Designing a minibinder for a ribonuclease P protein

A phenylalanine sits among polar neighbours on a helix of the target, the ribonuclease P protein component from Lactobacillus helveticus. The starting binder is a helical miniprotein of 71 residues.

Target sequence: MRKSYRVKSEKDFQQVFESGNSVANRAFVIYKVEKPENKHFRVGISVGKKVGHTAVARNRLKRYIRAVIDEEKLEIDPQVDFLIITRPYARNFDMVKVRKNLLHALALAHIIEEMPDEVEEN

Starting binder: GMSSIEELYALIALLLFDRREQGMSKEEYRRQFRIIFEAYKAENDLDDEAFERLLRKFEREVERAARRYMQ

Here is the predicted structure of the unmutated complex.
Amino acid sequence: MRKSYRVKSEKDFQQVFESGNSVANRAFVIYKVEKPENKHFRVGISVGKKVGHTAVARNRLKRYIRAVIDEEKLEIDPQVDFLIITRPYARNFDMVKVRKNLLHALALAHIIEEMPDEVEEN
Amino acid sequence: GMSSIEELYALIALLLFDRREQGMSKEEYRRQFRIIFEAYKAENDLDDEAFERLLRKFEREVERAARRYMQ
């Protein structure tokens, strides 16, 4: 994920945090702010110590989250800054669980369009 | 430890979300808020002046975020 796609400065984190615009599922809290002037989205990712007891575990989850964002780059609303904050329920998630839960949270936040689920029509 | 400003923002964001969704008392919120900041102070070796500036900064930011949520 390119450096320009990251929420990096304290001021940028502050702006998204102060928006108060958040949604969540069991695994993730998403804060967002609309940025009509943006040419592409920016994302900040946080995995806390309650989610991963070691740096290795936390970095693994961050890597999974970044991979999902990279996979969905063209589907993500370009005019938002957002924060992805992991909750303790996501502890020890593999890539499959991260993808499923993160895509669900991003859809709840209206950052992506929810994709049809071919299985759940039953 | 809690050595980065990004981790601090994330912990406070979770705390505010939990207060909103789980009905945390004001006293429990203030206690958890202080625990988070004291841990940050210790991990970053902040002196008292730097700590108080950081604390006041976040109290203002939390207040602004809360006003927007209350709409």
């Amino acid at each position: 994920m390119r450096k320009s796609y990251r929420v990096k400065s304290e001021k940028d984190f502050q702006q998204v945090f102060e928006s108060g615009n958040s949604v969540a599922n069991r695994a993730f809290v998403i804060y967002k702010v609309e940025k009509p002037e943006n040419k592409h989205f920016r994302v900040g990712i946080s995995v806390g110590k309650k989610v991963g007891h070691t740096a290795v575990a936390r970095n693994r989850l961050k890597r999974y989250i970044r991979a999902v964002i990279d996979e969905e780059k063209l589907e993500i609303d370009p005019q938002v800054d957002f924060l992805i904050i992991t909750r303790p329920y996501a502890r020890n998630f593999d890539m499959v669980k991260v993808r499923k839960n993160l895509l669900h949270a991003l859809a709840l936040a209206h950052i992506i369009e929810e994709m049809p689920d071919e299985v759940e029509e039953n | 430890g809690m050595s980065s400003i990004e981790e601090l923002y994330a912990l406070i964001a979770l705390l505010l979300f939990d207060r909103r969704e789980q009905g945390m008392s004001k006293e429990e919120y203030r206690r958890q808020f202080r625990i988070i900041f004291e841990a940050y102070k210790a991990e970053n070796d902040l002196d008292d002046e730097a700590f108080e500036r950081l604390l006041r900064k976040f109290e203002r930011e939390v207040e602004r975020a809360a006003r927007r949520y209350m709409q």

That phenylalanine is target Phe17, not to be confused with the binder's own Phe17. The structures here are modelled, so read every effect on binding as a prediction rather than a measurement. Each design is compared with the parent sequence, meaning the best one so far.

Q: Are Gly1Gln, Arg20Asp and Glu61Asn likely to hurt the interaction with the target?

A: No, the predicted interaction stays about the same. The edits fall in the binder's opening loop, helix 1 and helix 3. Neither version docks convincingly, and the edits are dropped.

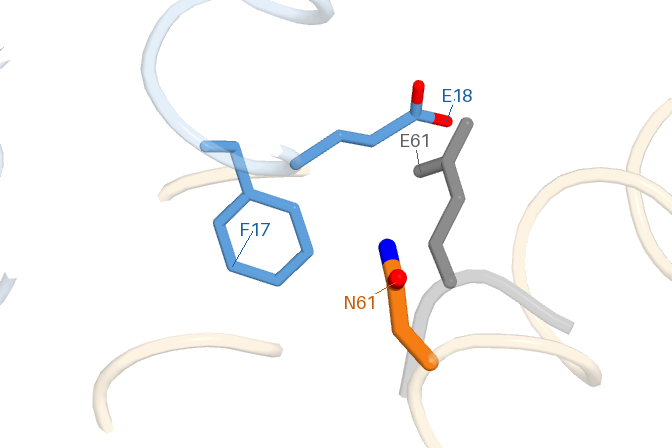
Glu61Asn near target Phe17 and Glu18, with the old binder laid onto the new pose, the old side chain gray, the new one orange and target residues blue. Dashes in these pictures mark polar contacts in a single prediction; the text counts only contacts that most of the models share.

Q: Do Ile5Phe, Ala13Trp and Leu14Asn render the binder less effective?

A: Yes, it is predicted to be less effective. These helix 1 edits yield no reliable pose, so no contacts explain the loss. The parent sequence stays.

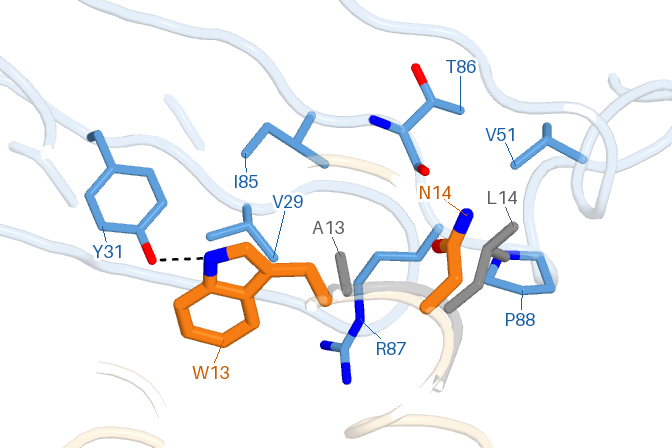
Ala13Trp and Leu14Asn near target Val29, Tyr31 and Ile85, with the old binder overlaid on the new pose.

Q: How would Tyr9Met, Phe17Gln and Arg68Lys change engagement with the target?

A: Predicted engagement is about unchanged, although a pose emerges. In helix 1, binder Met9 lies against target Phe13, Gln14 and Phe17, and binder Gln17 against target Ala24 and Val29. In helix 3, binder Lys68 hydrogen-bonds to the backbone of target Ser19. A defined pose need not be an improvement, and the edits are not kept.

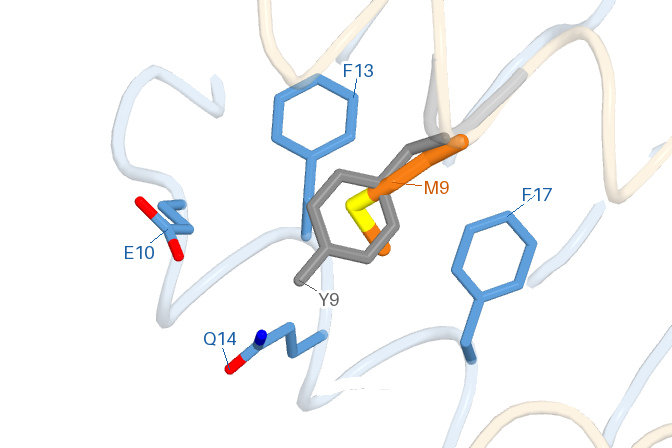
Tyr9Met beside target Glu10, Phe13, Gln14 and Phe17.

Q: What happens to predicted affinity with Met2Asp, Arg20Lys and Arg68Lys?

A: It falls. The binder has no settled placement, so the cause is unclear, and the edits are discarded.

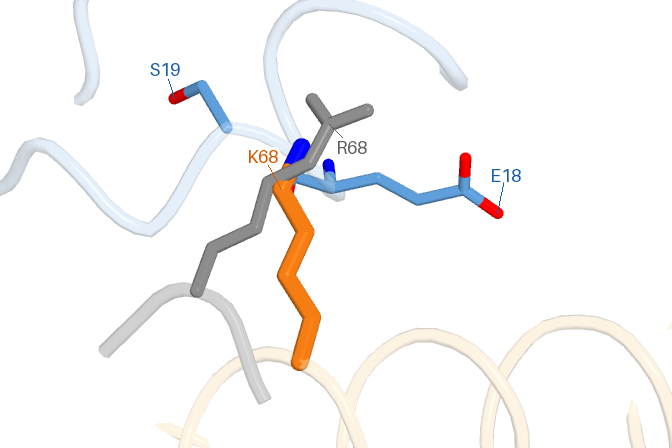
Arg68Lys beside target Glu18 and Ser19.

Q: Are Lys57Ser, Ala65Thr and Tyr69Thr likely to hurt the interaction?

A: No, it is expected to stay much the same. These small polar side chains on helix 3 leave the docking uncertain, and none is retained.

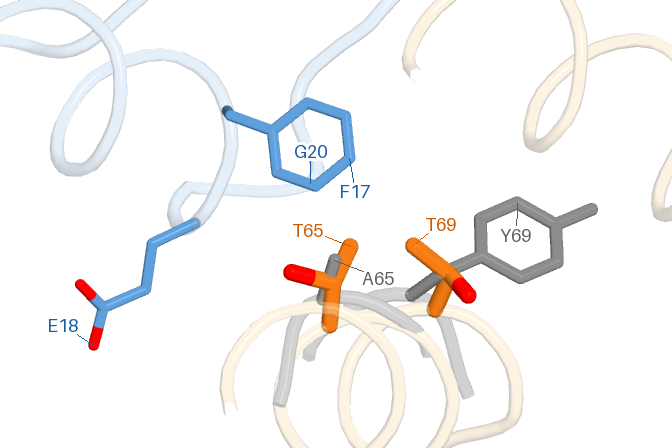
Ala65Thr and Tyr69Thr near target Phe17, Glu18 and Gly20.

Q: Do Ile5Lys, Glu6Ser and Ala13Tyr make the binder less effective?

A: Yes, modelled binding is weaker, again without a trustworthy pose. Both designs with an aromatic ring at binder position 13 fare worse, though neither isolates it. The starting binder remains the parent sequence.

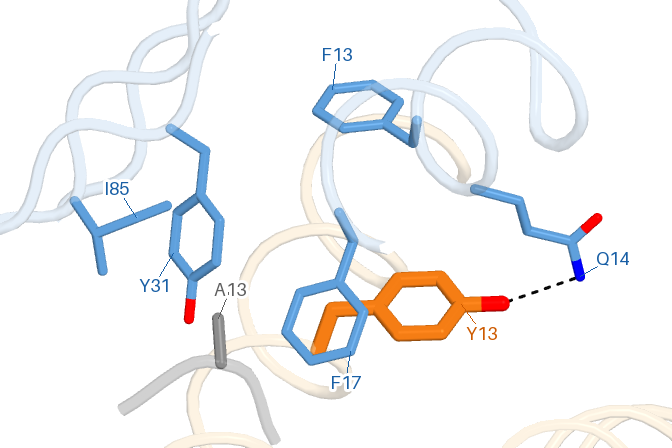
Ala13Tyr near target Phe13, Phe17, Tyr31 and Ile85.

Q: How would Ala10Phe, Leu14Glu and Gln22Lys change engagement?

A: They greatly strengthen predicted engagement, and helix 1 now has a defined seat. Binder Phe10 nestles against target Phe13 and the strand residues Gly44, Ile45, Ser46, Leu83 and Ile85. Binder Glu14 also touches target Ile85, while binder Lys22 makes no lasting contact. A ring covering this largely nonpolar patch is a plausible anchor, but it is not tested alone. All three edits enter the parent sequence.

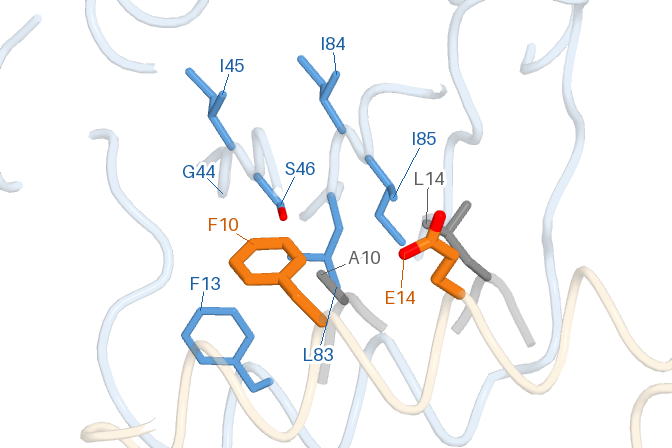
Ala10Phe and Leu14Glu with target Phe13, Gly44, Ser46, Leu83 and Ile85.

Q: What change in predicted affinity follows from Lys57Arg?

A: It holds roughly steady. Either positive side chain forms a salt bridge from helix 3 to target Glu10, which probably makes them interchangeable. Contacts shift elsewhere without net benefit, and the binder keeps Lys57.

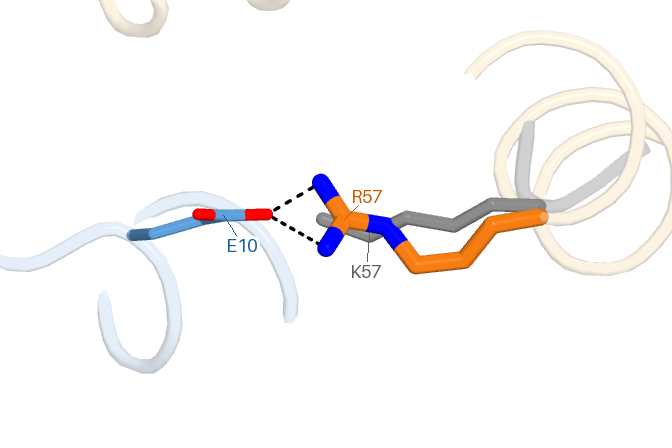
Lys57Arg beside target Glu10.

Q: Is Glu14Leu likely to hurt the interaction?

A: Yes, it is predicted to hurt. Both side chains rest on target Ile85, but binder Lys22 now approaches the similarly positive target Arg87, and binder Arg68 leaves target Ser19. These indirect changes may explain the loss. The parent sequence stands.

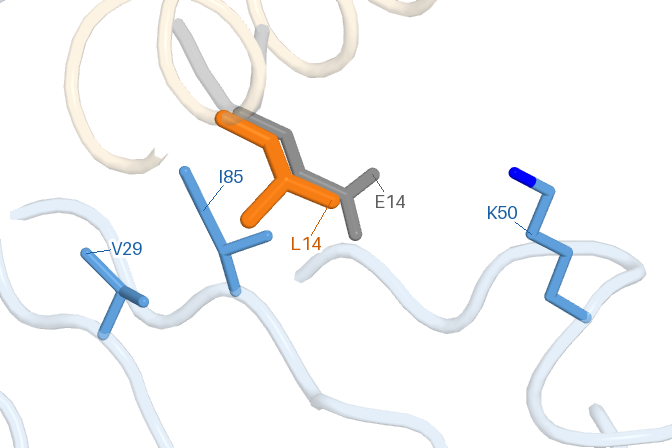
Glu14Leu with target Val29, Lys50 and Ile85.

Q: Do Glu14Leu, Glu61Ser and Ala65Gln render the binder less effective?

A: No, it is predicted to be more effective. Binder Glu61 hydrogen-bonds to target Gln14 but sits near the negative target Glu10 and Glu18, whereas the neutral serine hydrogen-bonds to Glu18. Binder Gln65 keeps alanine's contact with target Phe17 and extends to Glu18 and Gly20. Binder Arg64 also comes to rest on target Glu18.

Since Glu14Leu alone is unfavorable, the gain probably comes from helix 3, perhaps through reduced repulsion. All three edits carry forward.

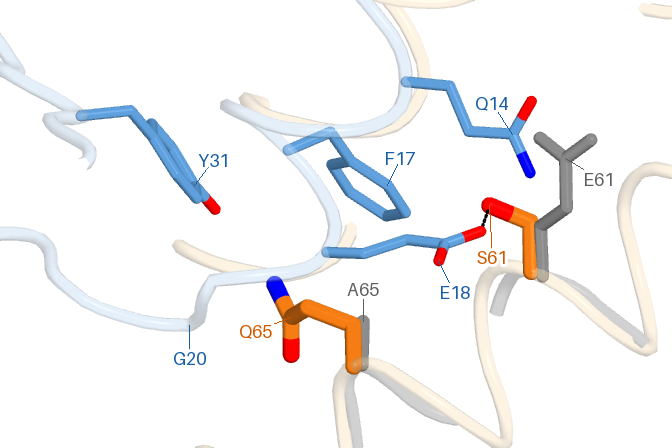
Glu61Ser and Ala65Gln with target Gln14, Phe17, Glu18 and Gly20.

Q: How would Gln65Asn change engagement?

A: It strengthens modelled engagement. Shorter by one methylene, asparagine gives up target Glu18 and Gly20 but stays against target Phe17 and hydrogen-bonds to its backbone. A well-placed amide seems worth more here than broader contact. Asn65 joins the parent sequence.

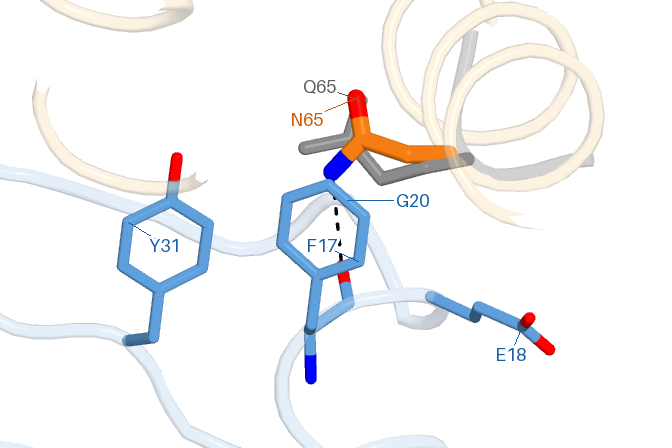
Gln65Asn with target Phe17, Glu18, Gly20 and Tyr31.

Q: What does Asn65His do to predicted affinity?

A: It falls sharply. Histidine still touches target Phe17 but trades the backbone hydrogen bond for one to target Tyr31, and binder Val62 loses contact with target Phe17. The rigid ring may unsettle the fit of helix 3, and the binder keeps Asn65.

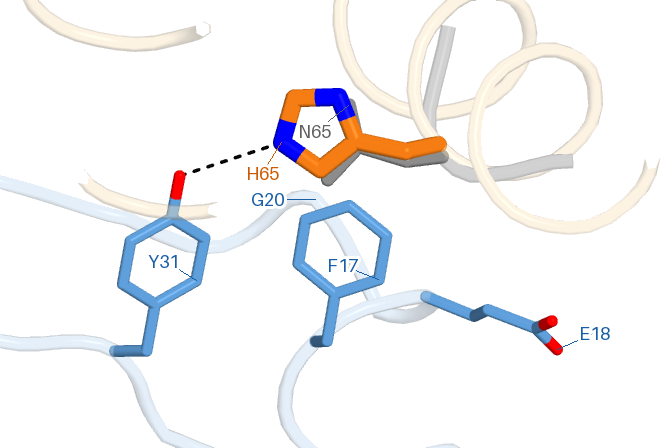
Asn65His with target Phe17, Glu18, Gly20 and Tyr31.

Q: Is Ser61Glu likely to hurt the interaction?

A: Yes, the predicted damage is large. Glutamate regains the hydrogen bond to target Gln14 but puts a negative charge beside target Glu18, serine's former partner. Binder Arg64 stops packing against that residue, and binder Glu21 loses a salt bridge with target Arg87. This single edit supports repulsion as the problem at position 61, and serine stays.

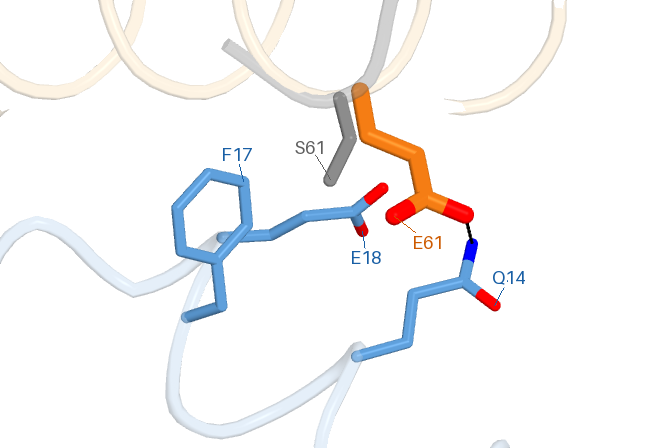
Ser61Glu with target Gln14, Phe17 and Glu18.

Q: Does Ala13Val make the binder less effective?

A: Yes, far less effective in the prediction. Binder Ala13 fits against target Phe17 and Tyr31, with its backbone hydrogen-bonded to that tyrosine. With valine, the binder no longer docks reliably. Helix 1 probably lies too close to the target to admit extra bulk, consistent with the earlier tryptophan and tyrosine designs. Alanine is retained.

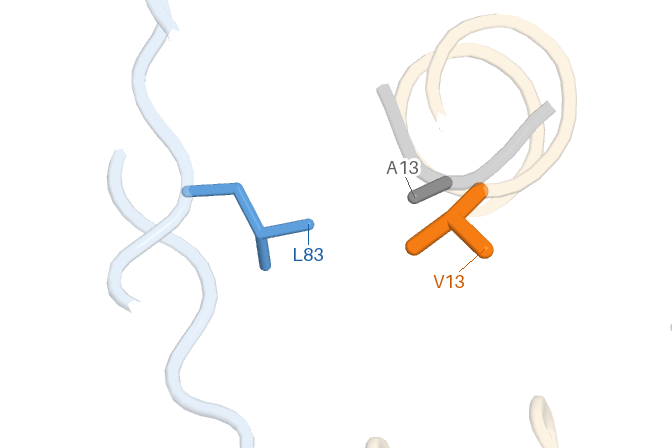
Ala13Val near target Leu83, with the old binder overlaid on the new pose.

Q: How would Lys57Arg, Asn65Gln and Arg68Gln change engagement?

A: They weaken predicted engagement. Binder Arg57 preserves the bridge to target Glu10, but binder Gln65 lacks the hydrogen bond to the target backbone. Binder Gln68 only grazes target Glu18 and Ser19, where arginine rests on Ser19. Since Lys57Arg alone is about neutral, the other two are the likelier causes. None is kept.

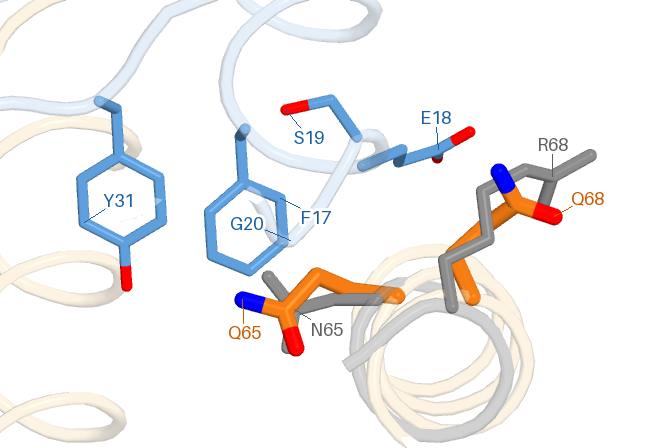
Asn65Gln and Arg68Gln with target Phe17, Glu18, Ser19 and Gly20.

Q: How does predicted affinity respond to Lys57Arg, Asn65Gln and Met70Asn?

A: It holds about steady. Binder Gln65 again lacks the backbone bond, and position 70 has no stable target contact in either form. This time binder Arg68 is present and gains a salt bridge and a backbone hydrogen bond with target Glu18, which may compensate. The parent sequence is unchanged.

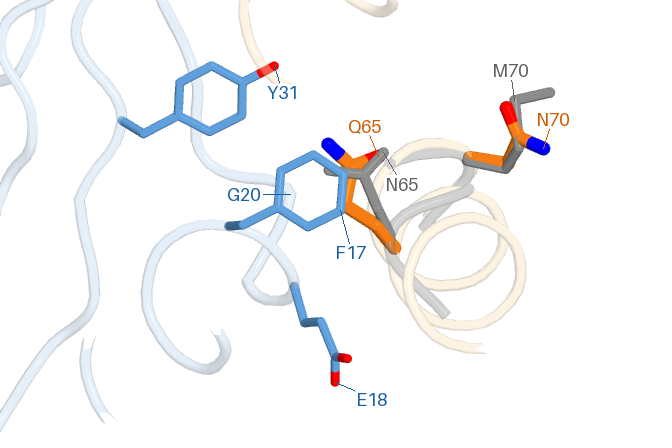
Asn65Gln and Met70Asn with target Phe17, Glu18, Gly20 and Tyr31.

Q: Is Glu6Ile likely to hurt the interaction?

A: No, the computed interaction stays about the same. Both side chains lean from helix 1 onto target Phe13, suggesting that glutamate's carbon chain already supplies enough contact. The binder keeps Glu6.

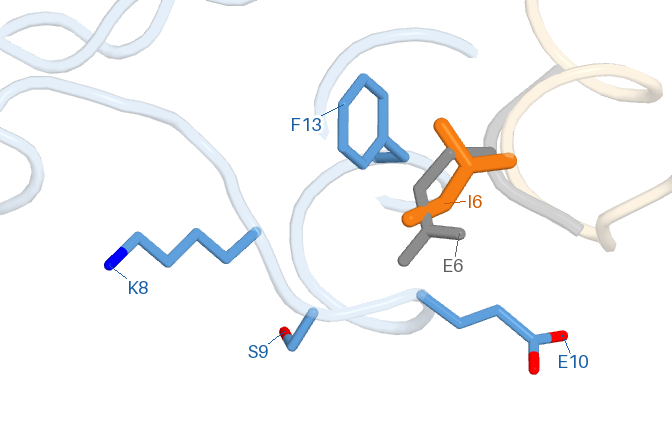
Glu6Ile with target Lys8, Ser9, Glu10 and Phe13.

Q: Does Asn65Ala render the binder less effective?

A: Yes, predicted binding is much weaker. Alanine still touches target Phe17, but a methyl group cannot hydrogen-bond to its backbone. The bridge from binder Glu21 to target Arg87 also goes, and a new hydrogen bond from binder Tyr9 to target Glu10 apparently cannot make up the difference. Asparagine stays.

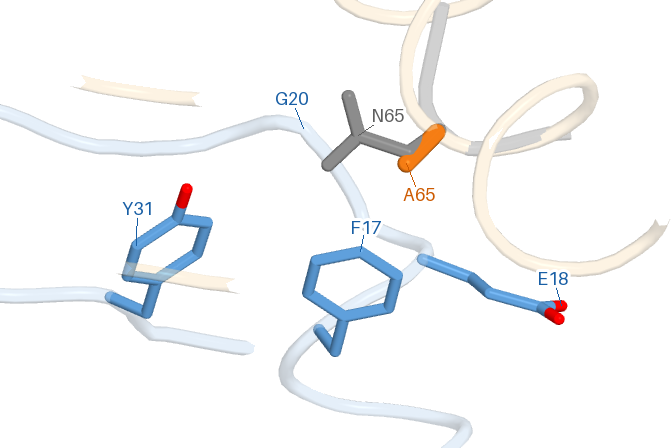
Asn65Ala with target Phe17, Glu18, Gly20 and Tyr31.

Q: How would Lys57Glu, Val62Thr and Asn65Ser change engagement?

A: They greatly weaken predicted engagement. Binder Glu57 faces target Glu10 with a like charge in place of a salt bridge, and binder Thr62 sets a more polar side chain against target Phe17. Binder Ser65 keeps the backbone hydrogen bond, though its packing shifts to target Glu18. Charge reversal is a likely contributor, but the effects cannot be separated. All three edits are dropped.

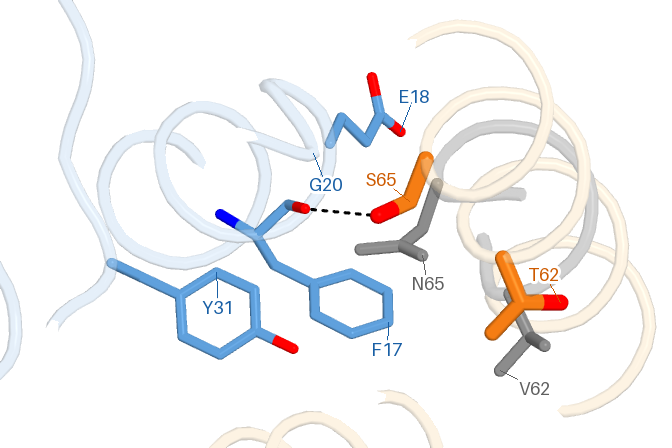
Asn65Ser and Val62Thr with target Phe17, Glu18, Gly20 and Tyr31.

The best design overall is the one produced by Gln65Asn, with a confidently modelled interface and far better predicted binding than the start. Its net edits are Ala10Phe, Gln22Lys, Glu61Ser and Ala65Asn, since position 14 has returned to leucine.

Final binder: GMSSIEELYFLIALLLFDRREKGMSKEEYRRQFRIIFEAYKAENDLDDEAFERLLRKFERSVERNARRYMQ

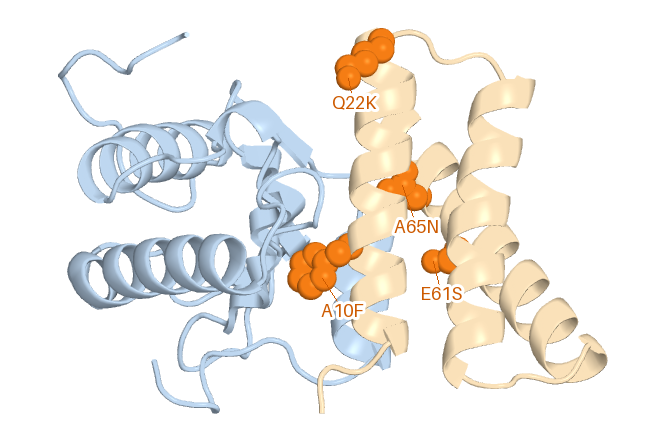
The whole final complex, with the target pale blue, the binder pale orange and side chains that differ from the start as orange spheres.

The predictions favor a binder that surrounds target Phe17 from two helices, using Tyr9, Ile12, Ala13 and Leu16 on helix 1 and Val62 and Asn65 on helix 3. Helix 1 also covers the target's strands, with an aromatic ring at position 10 as the probable anchor and the binder's Leu14 and Phe17 alongside. Position 13 does best as a small alanine.

Around this core, they favor lysine or arginine at binder position 57 for target Glu10, a small neutral serine at 61 and arginine at 64 for target Glu18, and asparagine at 65 for the backbone of target Phe17. Binder Glu21 and Arg68 meet target Arg87 and Ser19 at the edges. The predictions argue against bulk at binder position 13, alanine or histidine in place of Asn65, and negative charge at 61 and probably 57, where the binder faces the target's glutamates.